The target is a LuxR-type helix-turn-helix protein from Pseudomonas, possibly one domain of a longer chain. The site is a helical surface and an adjoining loop, and the binder is a nanobody, numbered sequentially rather than by an antibody scheme. All structures and binding effects here are computed, not measured.

Target: MRTALVECLHARGSPLSDRELEVLKWSAMGKTAWEIGQLISISEPTVKFHFSNIYKKLQVTSRAQALSHTISHGWI

Starting binder: EVQLVESGGGLVQPGGSLRLSCTTSTSSFRLPIFGWYRQAPGKQRELVASIFEEDNINYADSMKGRFTISRDNARNTVFLEMNNLTTEDTAVYYCNADEIDEDGDMTLYWGQGTQVTVSS

A model of the two together, with the target as the first chain:
């Protein structure tokens, strides 16, 4: 229950896909779009497309805003 | 200079279909990411769809299956095909382009918008 509940709460209400959350987690660790692409085996432009979609869903325009918003909701 | 001009809006009955077009300048069509937003009266502007190149597409969950984004590089045009429209789809629809810089920050470019009204 504790582990399953934590996973539920972590993902509950998030407008972001699992891939989008994964990209943000790496960004929170200081990884660049290129580095994220290497880590998850997609191109840098595709990583940037994920960032674009994240920011549009959260109605923000900066990495700092996106990370702050996501962390405050417990999604990462 | 990025210039985006939307067209194709209008009045349509519930259940109907509409195709929006966004014509861009040649220099703005080199931007990798285009999209559509909408804003209903009294509401915040919300994402409808984004497209990267020709086949990397993201839709808002509520739009899945009803709306299709595409682009035609030869005509410097981005499209939004909207099907099974309801009165809740009434809004001003905005074409946008964006880019992500090396700091991970996004710059957005907007068109002037085109009105879509779904009414019996």
């Amino acid at each position: 229950m504790r582990t399953a509940l934590v996973e539920c709460l972590h993902a509950r209400g998030s407008p972001l896909s699992d891939r989008e959350l994964e990209v943000l987690k790496w960004s929170a660790m200081g990884k660049t779009a290129w580095e994220i692409g290497q880590l998850i085996s997609i191109s840098e432009p595709t990583v940037k497309f994920h960032f674009s979609n994240i920011y549009k869903k959260l109605q923000v325009t900066s990495r700092a805003q996106a990370l702050s918003h996501t962390i405050s909701h417990g999604w990462i | 200079e990025v210039q985006l001009v939307e067209s194709g809006g209008g009045l349509v009955q519930p259940g109907g279909s509409l195709r929006l077009s966004c014509t861009t300048s040649t220099s703005s069509f080199r931007l990798p990411i285009f999209g559509w937003y909408r804003q209903a009266p009294g509401k915040q502007r919300e994402l409808v769809a984004s497209i990267f190149e020709e086949d990397n597409i993201n839709y808002a969950d509520s739009m899945k299956g009803r709306f299709t984004i595409s682009r035609d590089n030869a005509r410097n045009t981005v499209f939004l095909e909207m099907n099974n429209l309801t009165t809740e789809d009434t809004a001003v629809y905005y074409c946008n382009a964006d880019e992500i810089d090396e700091d991970g920050d996004m710059t957005l470019y907007w068109g002037q918008g085109t009105q879509v009204t779904v009414s019996s």

Each mutant is built on and compared with the incumbent, the best design so far.

## Mutant 1: Ile33

Phenylalanine goes in place of CDR1's Ile33, which packs against target Phe49 and Ser52. With this swap, the binder is predicted to bind worse, so the starting design stays. The ring adds target Lys48, but the pose shifts and binder Met106 loses target Ser52 and Lys56. The extra bulk probably disturbs the fit.

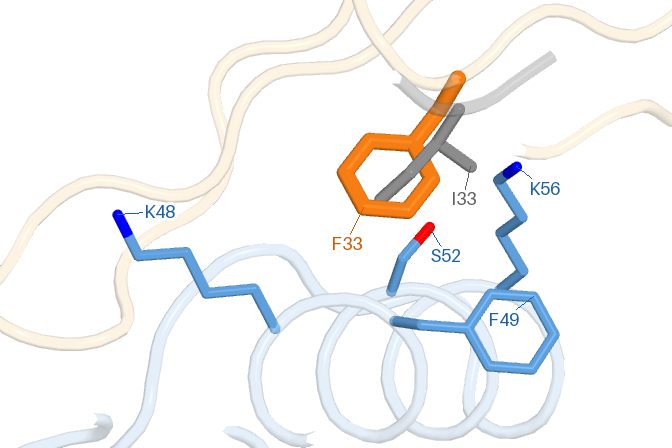
Phenylalanine in place of Ile33, with the old side chain gray, the new one orange, and target Lys48, Phe49, Ser52 and Lys56 blue. Only one of the repeated predictions is pictured each time, with dashes for its possible hydrogen bonds; the text counts only contacts that most of the models share.

## Mutant 2: Leu108

Asparagine replaces Leu108, a CDR3 residue that only grazes target Lys56 and Thr61. The way I see it, this is a non-event for predicted binding, and the incumbent stands. Asparagine grazes the same pair, though binder Met106 loses its packing on Lys56. Leucine's greasy side chain apparently contributes little here.

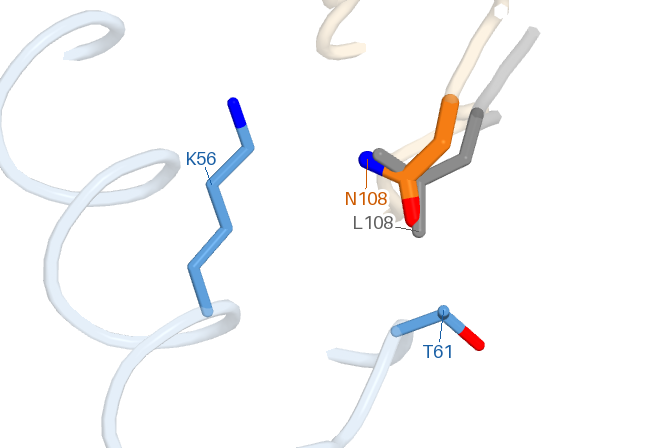
Asparagine in place of Leu108, with target Lys56 and Thr61.

## Mutant 3: Gly104

Aspartate takes the place of CDR3's Gly104, whose backbone hydrogen-bonds to target Tyr55. Once it is in, the binder is expected to bind about as before, so the swap is not kept. The backbone bond survives, and the side chain meets target Phe51 and Arg63. Those gains may be offset by losing glycine's flexibility.

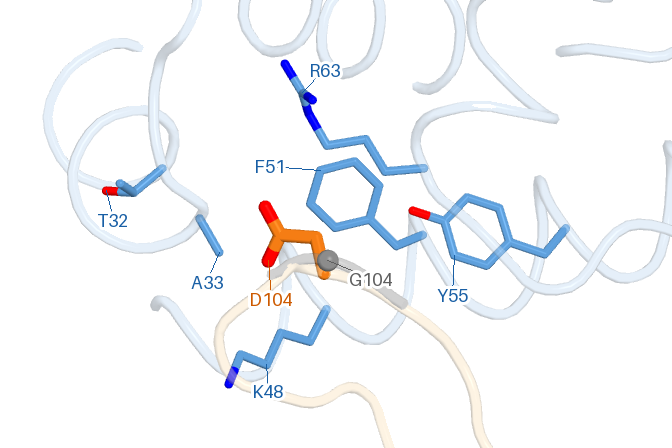
Aspartate in place of Gly104, with target Phe51, Tyr55 and Arg63.

## Mutant 4: Phe52 and Asn56

In CDR2, histidine replaces Phe52, which lies against target Pro45, Thr46 and Phe49, and serine replaces Asn56, which touches Phe49. With both in place, the model has the binder binding much the same, and neither is kept. Histidine retains Pro45 and Phe49 but loses Thr46, while serine still reaches Phe49. A flat, more polar ring seems adequate for this patch.

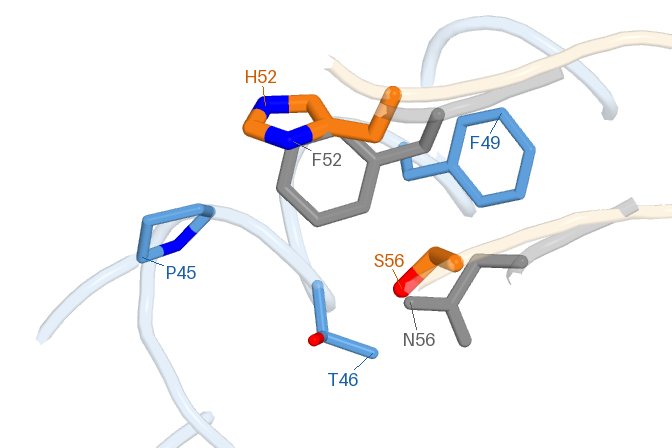
Histidine in place of Phe52 and serine in place of Asn56, with target Pro45, Thr46 and Phe49.

## Mutant 5: Met106

Threonine goes in place of CDR3's Met106, which nestles among target Ser52, Tyr55, Lys56 and Thr61 and makes a backbone-to-backbone hydrogen bond with Thr61. I read this as a large predicted loss for binding, and it is dropped. No reliable pose emerges. Short, branched threonine probably cannot fill the space that methionine's long, flexible chain occupies.

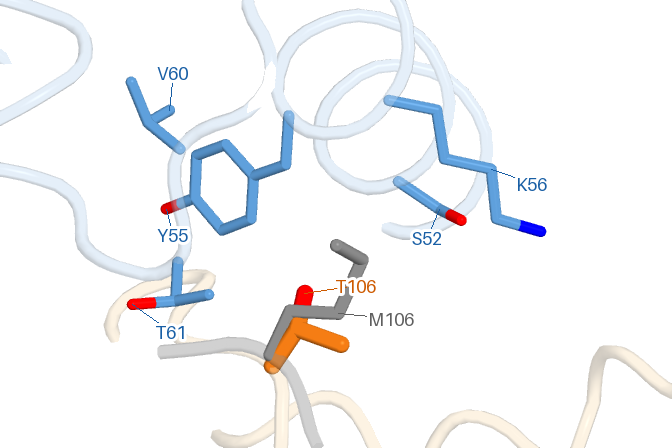
Threonine in place of Met106, with target Ser52, Tyr55, Lys56 and Thr61.

## Mutant 6: Phe34 and Gly104

Asparagines replace both CDR1's Phe34, which has no consistent target contact, and Gly104, with its backbone bond to target Tyr55. Once both are in, the binder is predicted to bind far more loosely, so the incumbent holds. The complex cannot be placed with confidence. I suspect Phe34, since this position usually faces the nanobody core and 104 tolerated aspartate, but neither swap is tested alone.

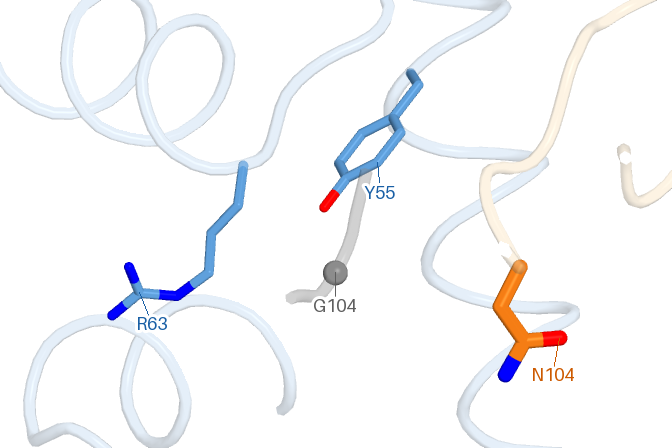
Asparagine in place of Gly104, laid onto the earlier pose, with target Tyr55 and Arg63.

## Mutant 7: Glu53

Aspartate replaces Glu53, a CDR2 residue with no steady hold on the target. With aspartate in place, the binder is predicted to bind better, and this becomes the incumbent. The new residue makes no steady contact either, so contacts don't explain the gain. A shorter side chain of the same charge might favor a useful loop shape.

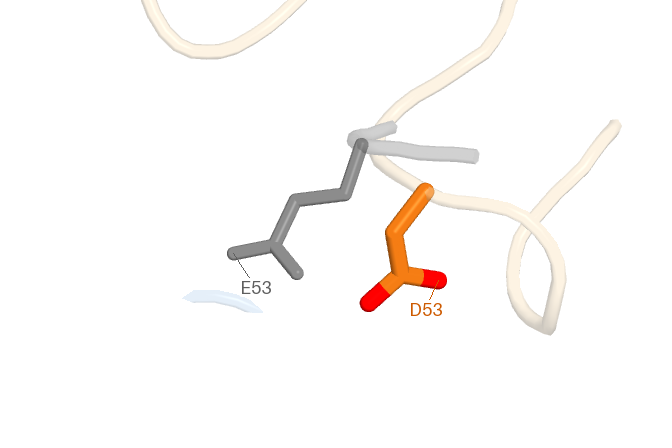
Aspartate in place of Glu53, with no target residue near enough to draw.

## Mutant 8: Asp55

Alanine goes in place of Asp55, also in CDR2 and without lasting target contact. To my eye, this is a wash for computed binding, and Asp55 stays. Alanine is equally uninvolved, though binder Leu47 gains packing on target Lys56. The charge at 55 looks dispensable.

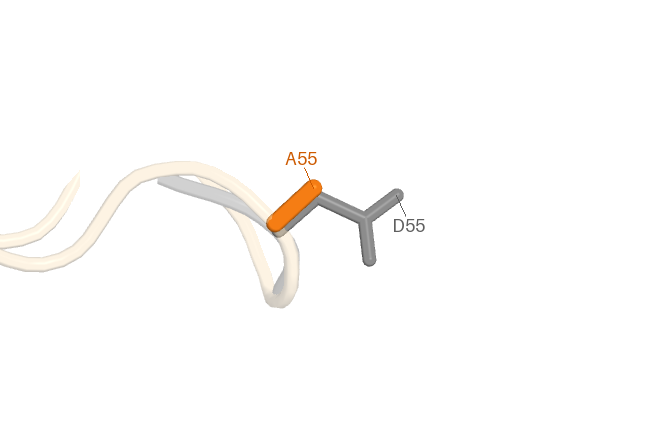
Alanine in place of Asp55, with no target residue in range.

## Mutant 9: Ile100 and Asp103

In CDR3, lysine replaces Ile100 and serine replaces Asp103. Ile100 packs against target Lys48, Phe51, Ser52 and Tyr55 and bonds to Lys48 through its backbone, while Asp103 just brushes target Arg63. Once the pair is in, modelled binding is far looser, and both are discarded. There is no trustworthy pose. A positive charge in a largely nonpolar spot beside Lys48 is the likelier culprit, though losing the acid near Arg63 could contribute.

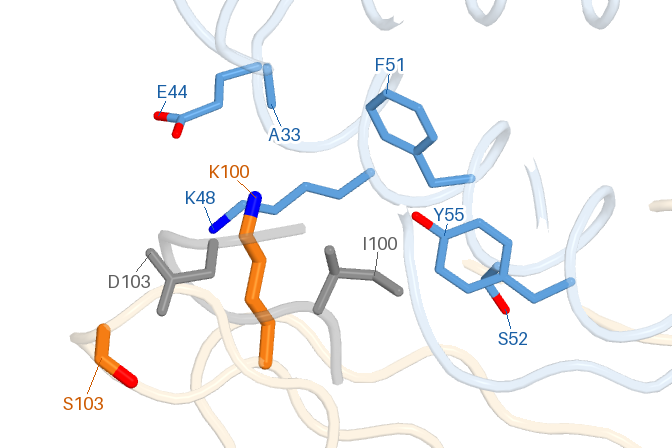
Lysine in place of Ile100 and serine in place of Asp103, laid onto the earlier pose, with target Lys48, Phe51, Ser52 and Tyr55.

## Mutant 10: Phe52 and Leu108

Tyrosine replaces Phe52, now resting on target Pro45 and Phe49, and proline replaces Leu108, which skims target Lys56 and Thr61. With these in place, the binder is expected to bind better, and both join Asp53 in the incumbent.

Tyrosine keeps the same partners and proline settles against Thr61. Binder Asn56 gains packing and a hydrogen bond with target Thr46, and binder Ser50 meets Phe49. Meanwhile, binder Ser50 and Asn58 let go of target Asn53, and Ile100 loses its backbone bond to target Lys48. Proline may stiffen CDR3, or tyrosine may reseat CDR2, but the credit can't be divided.

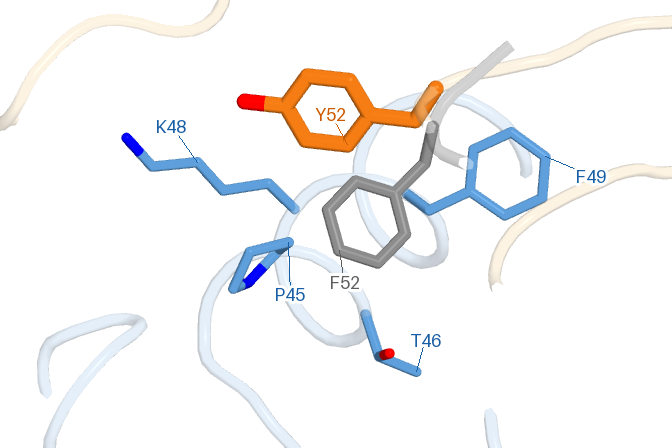
Tyrosine in place of Phe52, with target Pro45, Thr46, Lys48 and Phe49.

## Mutant 11: Ser28 and Arg30

Isoleucine replaces Ser28 and serine replaces Arg30, two CDR1 residues with no stable target contact. As I see it, the pair is a predicted loss for binding, so it is left behind. Neither newcomer engages the target. Binder Ile33 gains target Ser52 and binder Ile100 gains target Phe51 and Tyr55, while binder Ser50 loses target Phe49. These shifts offer no clear explanation.

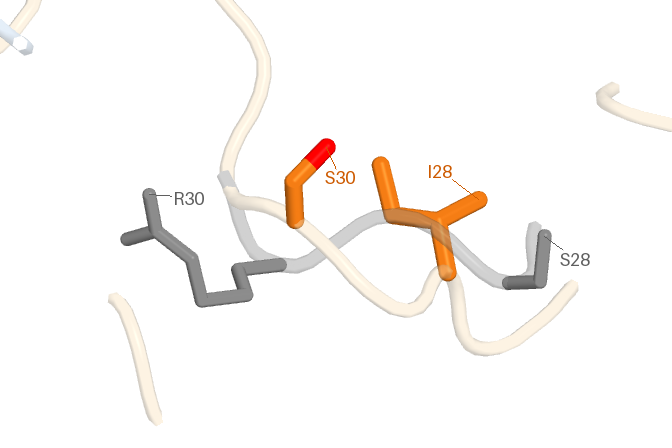
Isoleucine in place of Ser28 and serine in place of Arg30, with the old binder laid onto the new pose and no target residue in range.

## Mutant 12: Ile57

Asparagine goes in place of CDR2's Ile57, which lightly touches target Phe49. Once it is in, the binder is predicted to bind more loosely, and Ile57 stays. The light touch persists and binder Ile100 gains target Tyr55, but binder Arg30 now sits near target Lys48. That meeting of positive charges could cost something, as could lost nonpolar support for CDR2.

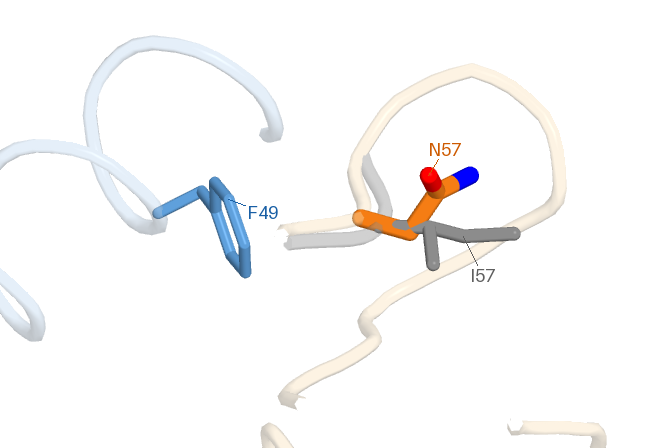
Asparagine in place of Ile57, with target Phe49.

## Mutant 13: Ile33 and Asp98

Alanine replaces Ile33, which leans on target Phe49, and asparagine replaces CDR3's Asp98, which hydrogen-bonds to target Ser52 and forms a salt bridge with target Lys56. With both in place, the binder is modelled to bind far worse, and neither is kept.

Alanine still reaches Phe49, but asparagine only grazes Ser52 and Lys56. Binder Asn56 loses target Thr46 and binder Asn58 loses Phe49, although Ile100 gains contacts with target Lys48 and Tyr55. Losing the charge pair is my leading explanation, with the smaller residue at 33 possibly adding to it.

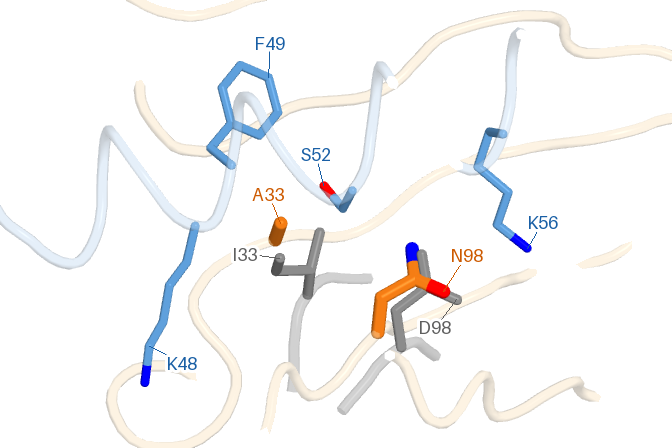
Asparagine in place of Asp98 and alanine in place of Ile33, with target Lys48, Phe49, Ser52 and Lys56.

## Mutant 14: Pro32

Leucine takes the place of CDR1's Pro32, which makes no regular target contact. My reading is a predicted gain for binding, and this mutant takes over as incumbent. Leucine has no steady contact either, but neighboring Ile33 now packs on target Lys48 and Ser52 as well as Phe49. Removing proline's backbone restraint may let Ile33 sit more snugly.

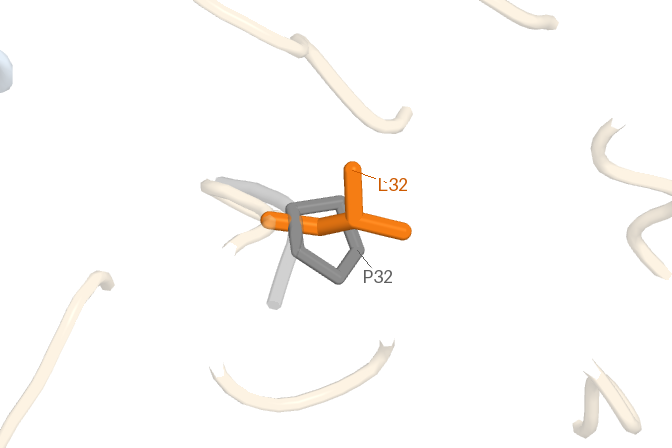
Leucine in place of Pro32, with no target residue near enough to draw.

## Mutant 15: Met106

Tyrosine replaces Met106, still lodged among target Ser52, Tyr55, Lys56 and Thr61 and backbone-bonded to Thr61. Once it is in, the binder is expected to bind far more loosely, so methionine stays.

The ring touches only Tyr55 and Thr61, and the backbone bond is gone. Binder Asn96, Asp105 and Pro108 lose contacts with target Lys56, Ser62 and Thr61, respectively. New contacts from binder Ile100 and Glu102 apparently can't compensate. Taken with the threonine result, this suggests the pocket needs a long, slender side chain.

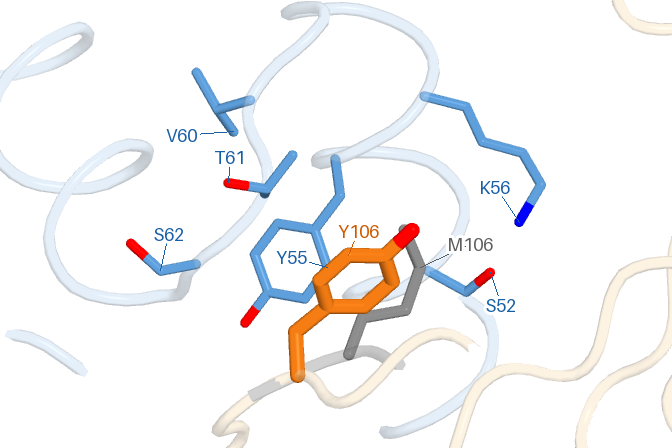
Tyrosine in place of Met106, with target Ser52, Tyr55, Lys56, Thr61 and Ser62.

## Mutant 16: Ser50 and Asp98

Alanine replaces CDR2's Ser50, which sits against target Phe49, and asparagine replaces Asp98, the partner of target Ser52 and Lys56. With this pair in place, predicted binding is far worse, and the incumbent stands.

Both new residues merely brush those partners. Binder Tyr37 and Asn96 also lose their hydrogen bonds to Lys56, though Ile100 regains its backbone bond to target Lys48. Asp98 is never swapped alone, but two large drops sharing this change suggest that its charge holds the polar network together.

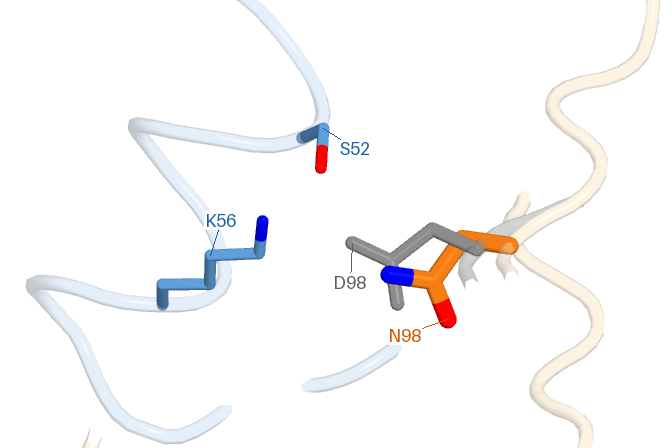
Asparagine in place of Asp98, with target Ser52 and Lys56.

## What this target wants

The best design is mutant 14, carrying Leu32, Tyr52, Asp53 and Pro108. It is predicted to bind far better than the start, with a confidently modelled interface.

Final binder: EVQLVESGGGLVQPGGSLRLSCTTSTSSFRLLIFGWYRQAPGKQRELVASIYDEDNINYADSMKGRFTISRDNARNTVFLEMNNLTTEDTAVYYCNADEIDEDGDMTPYWGQGTQVTVSS

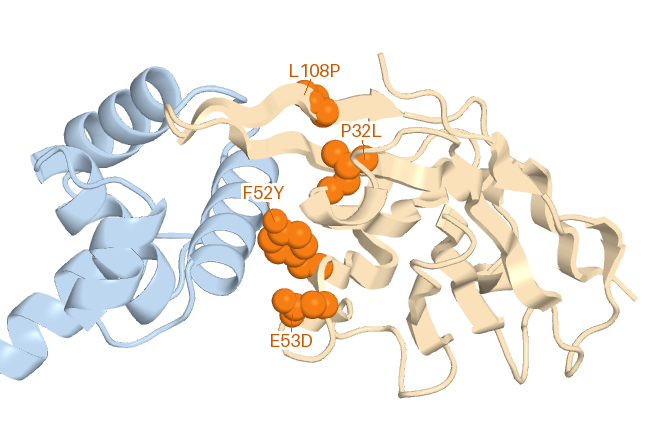
The final complex, with the target pale blue, the binder pale orange and the side chains that differ from the start as orange spheres.

The predictions favor a CDR3 with slender, flexible methionine at 106, aspartate at 98 facing target Ser52 and Lys56, and a nonpolar residue such as isoleucine at 100. Binder Tyr37 and Asn96 add hydrogen bonds to Lys56, while Gly104, Asp105 and Pro108 engage target Tyr55 and the Thr61 to Arg63 stretch.

Around target Phe49, they favor a medium-sized aliphatic residue at binder position 33, a flat ring at 52 and isoleucine at 57, with binder Asn56 bonding to target Thr46. Leucine at 32 and aspartate at 53 seem to help indirectly, so residues outside the interface deserve attention too.

They disfavor a bulky ring at 33 or 106 and threonine at 106. On the weaker evidence of paired swaps, they also argue against neutralizing Asp98, putting a positive charge at 100 and making Phe34 polar.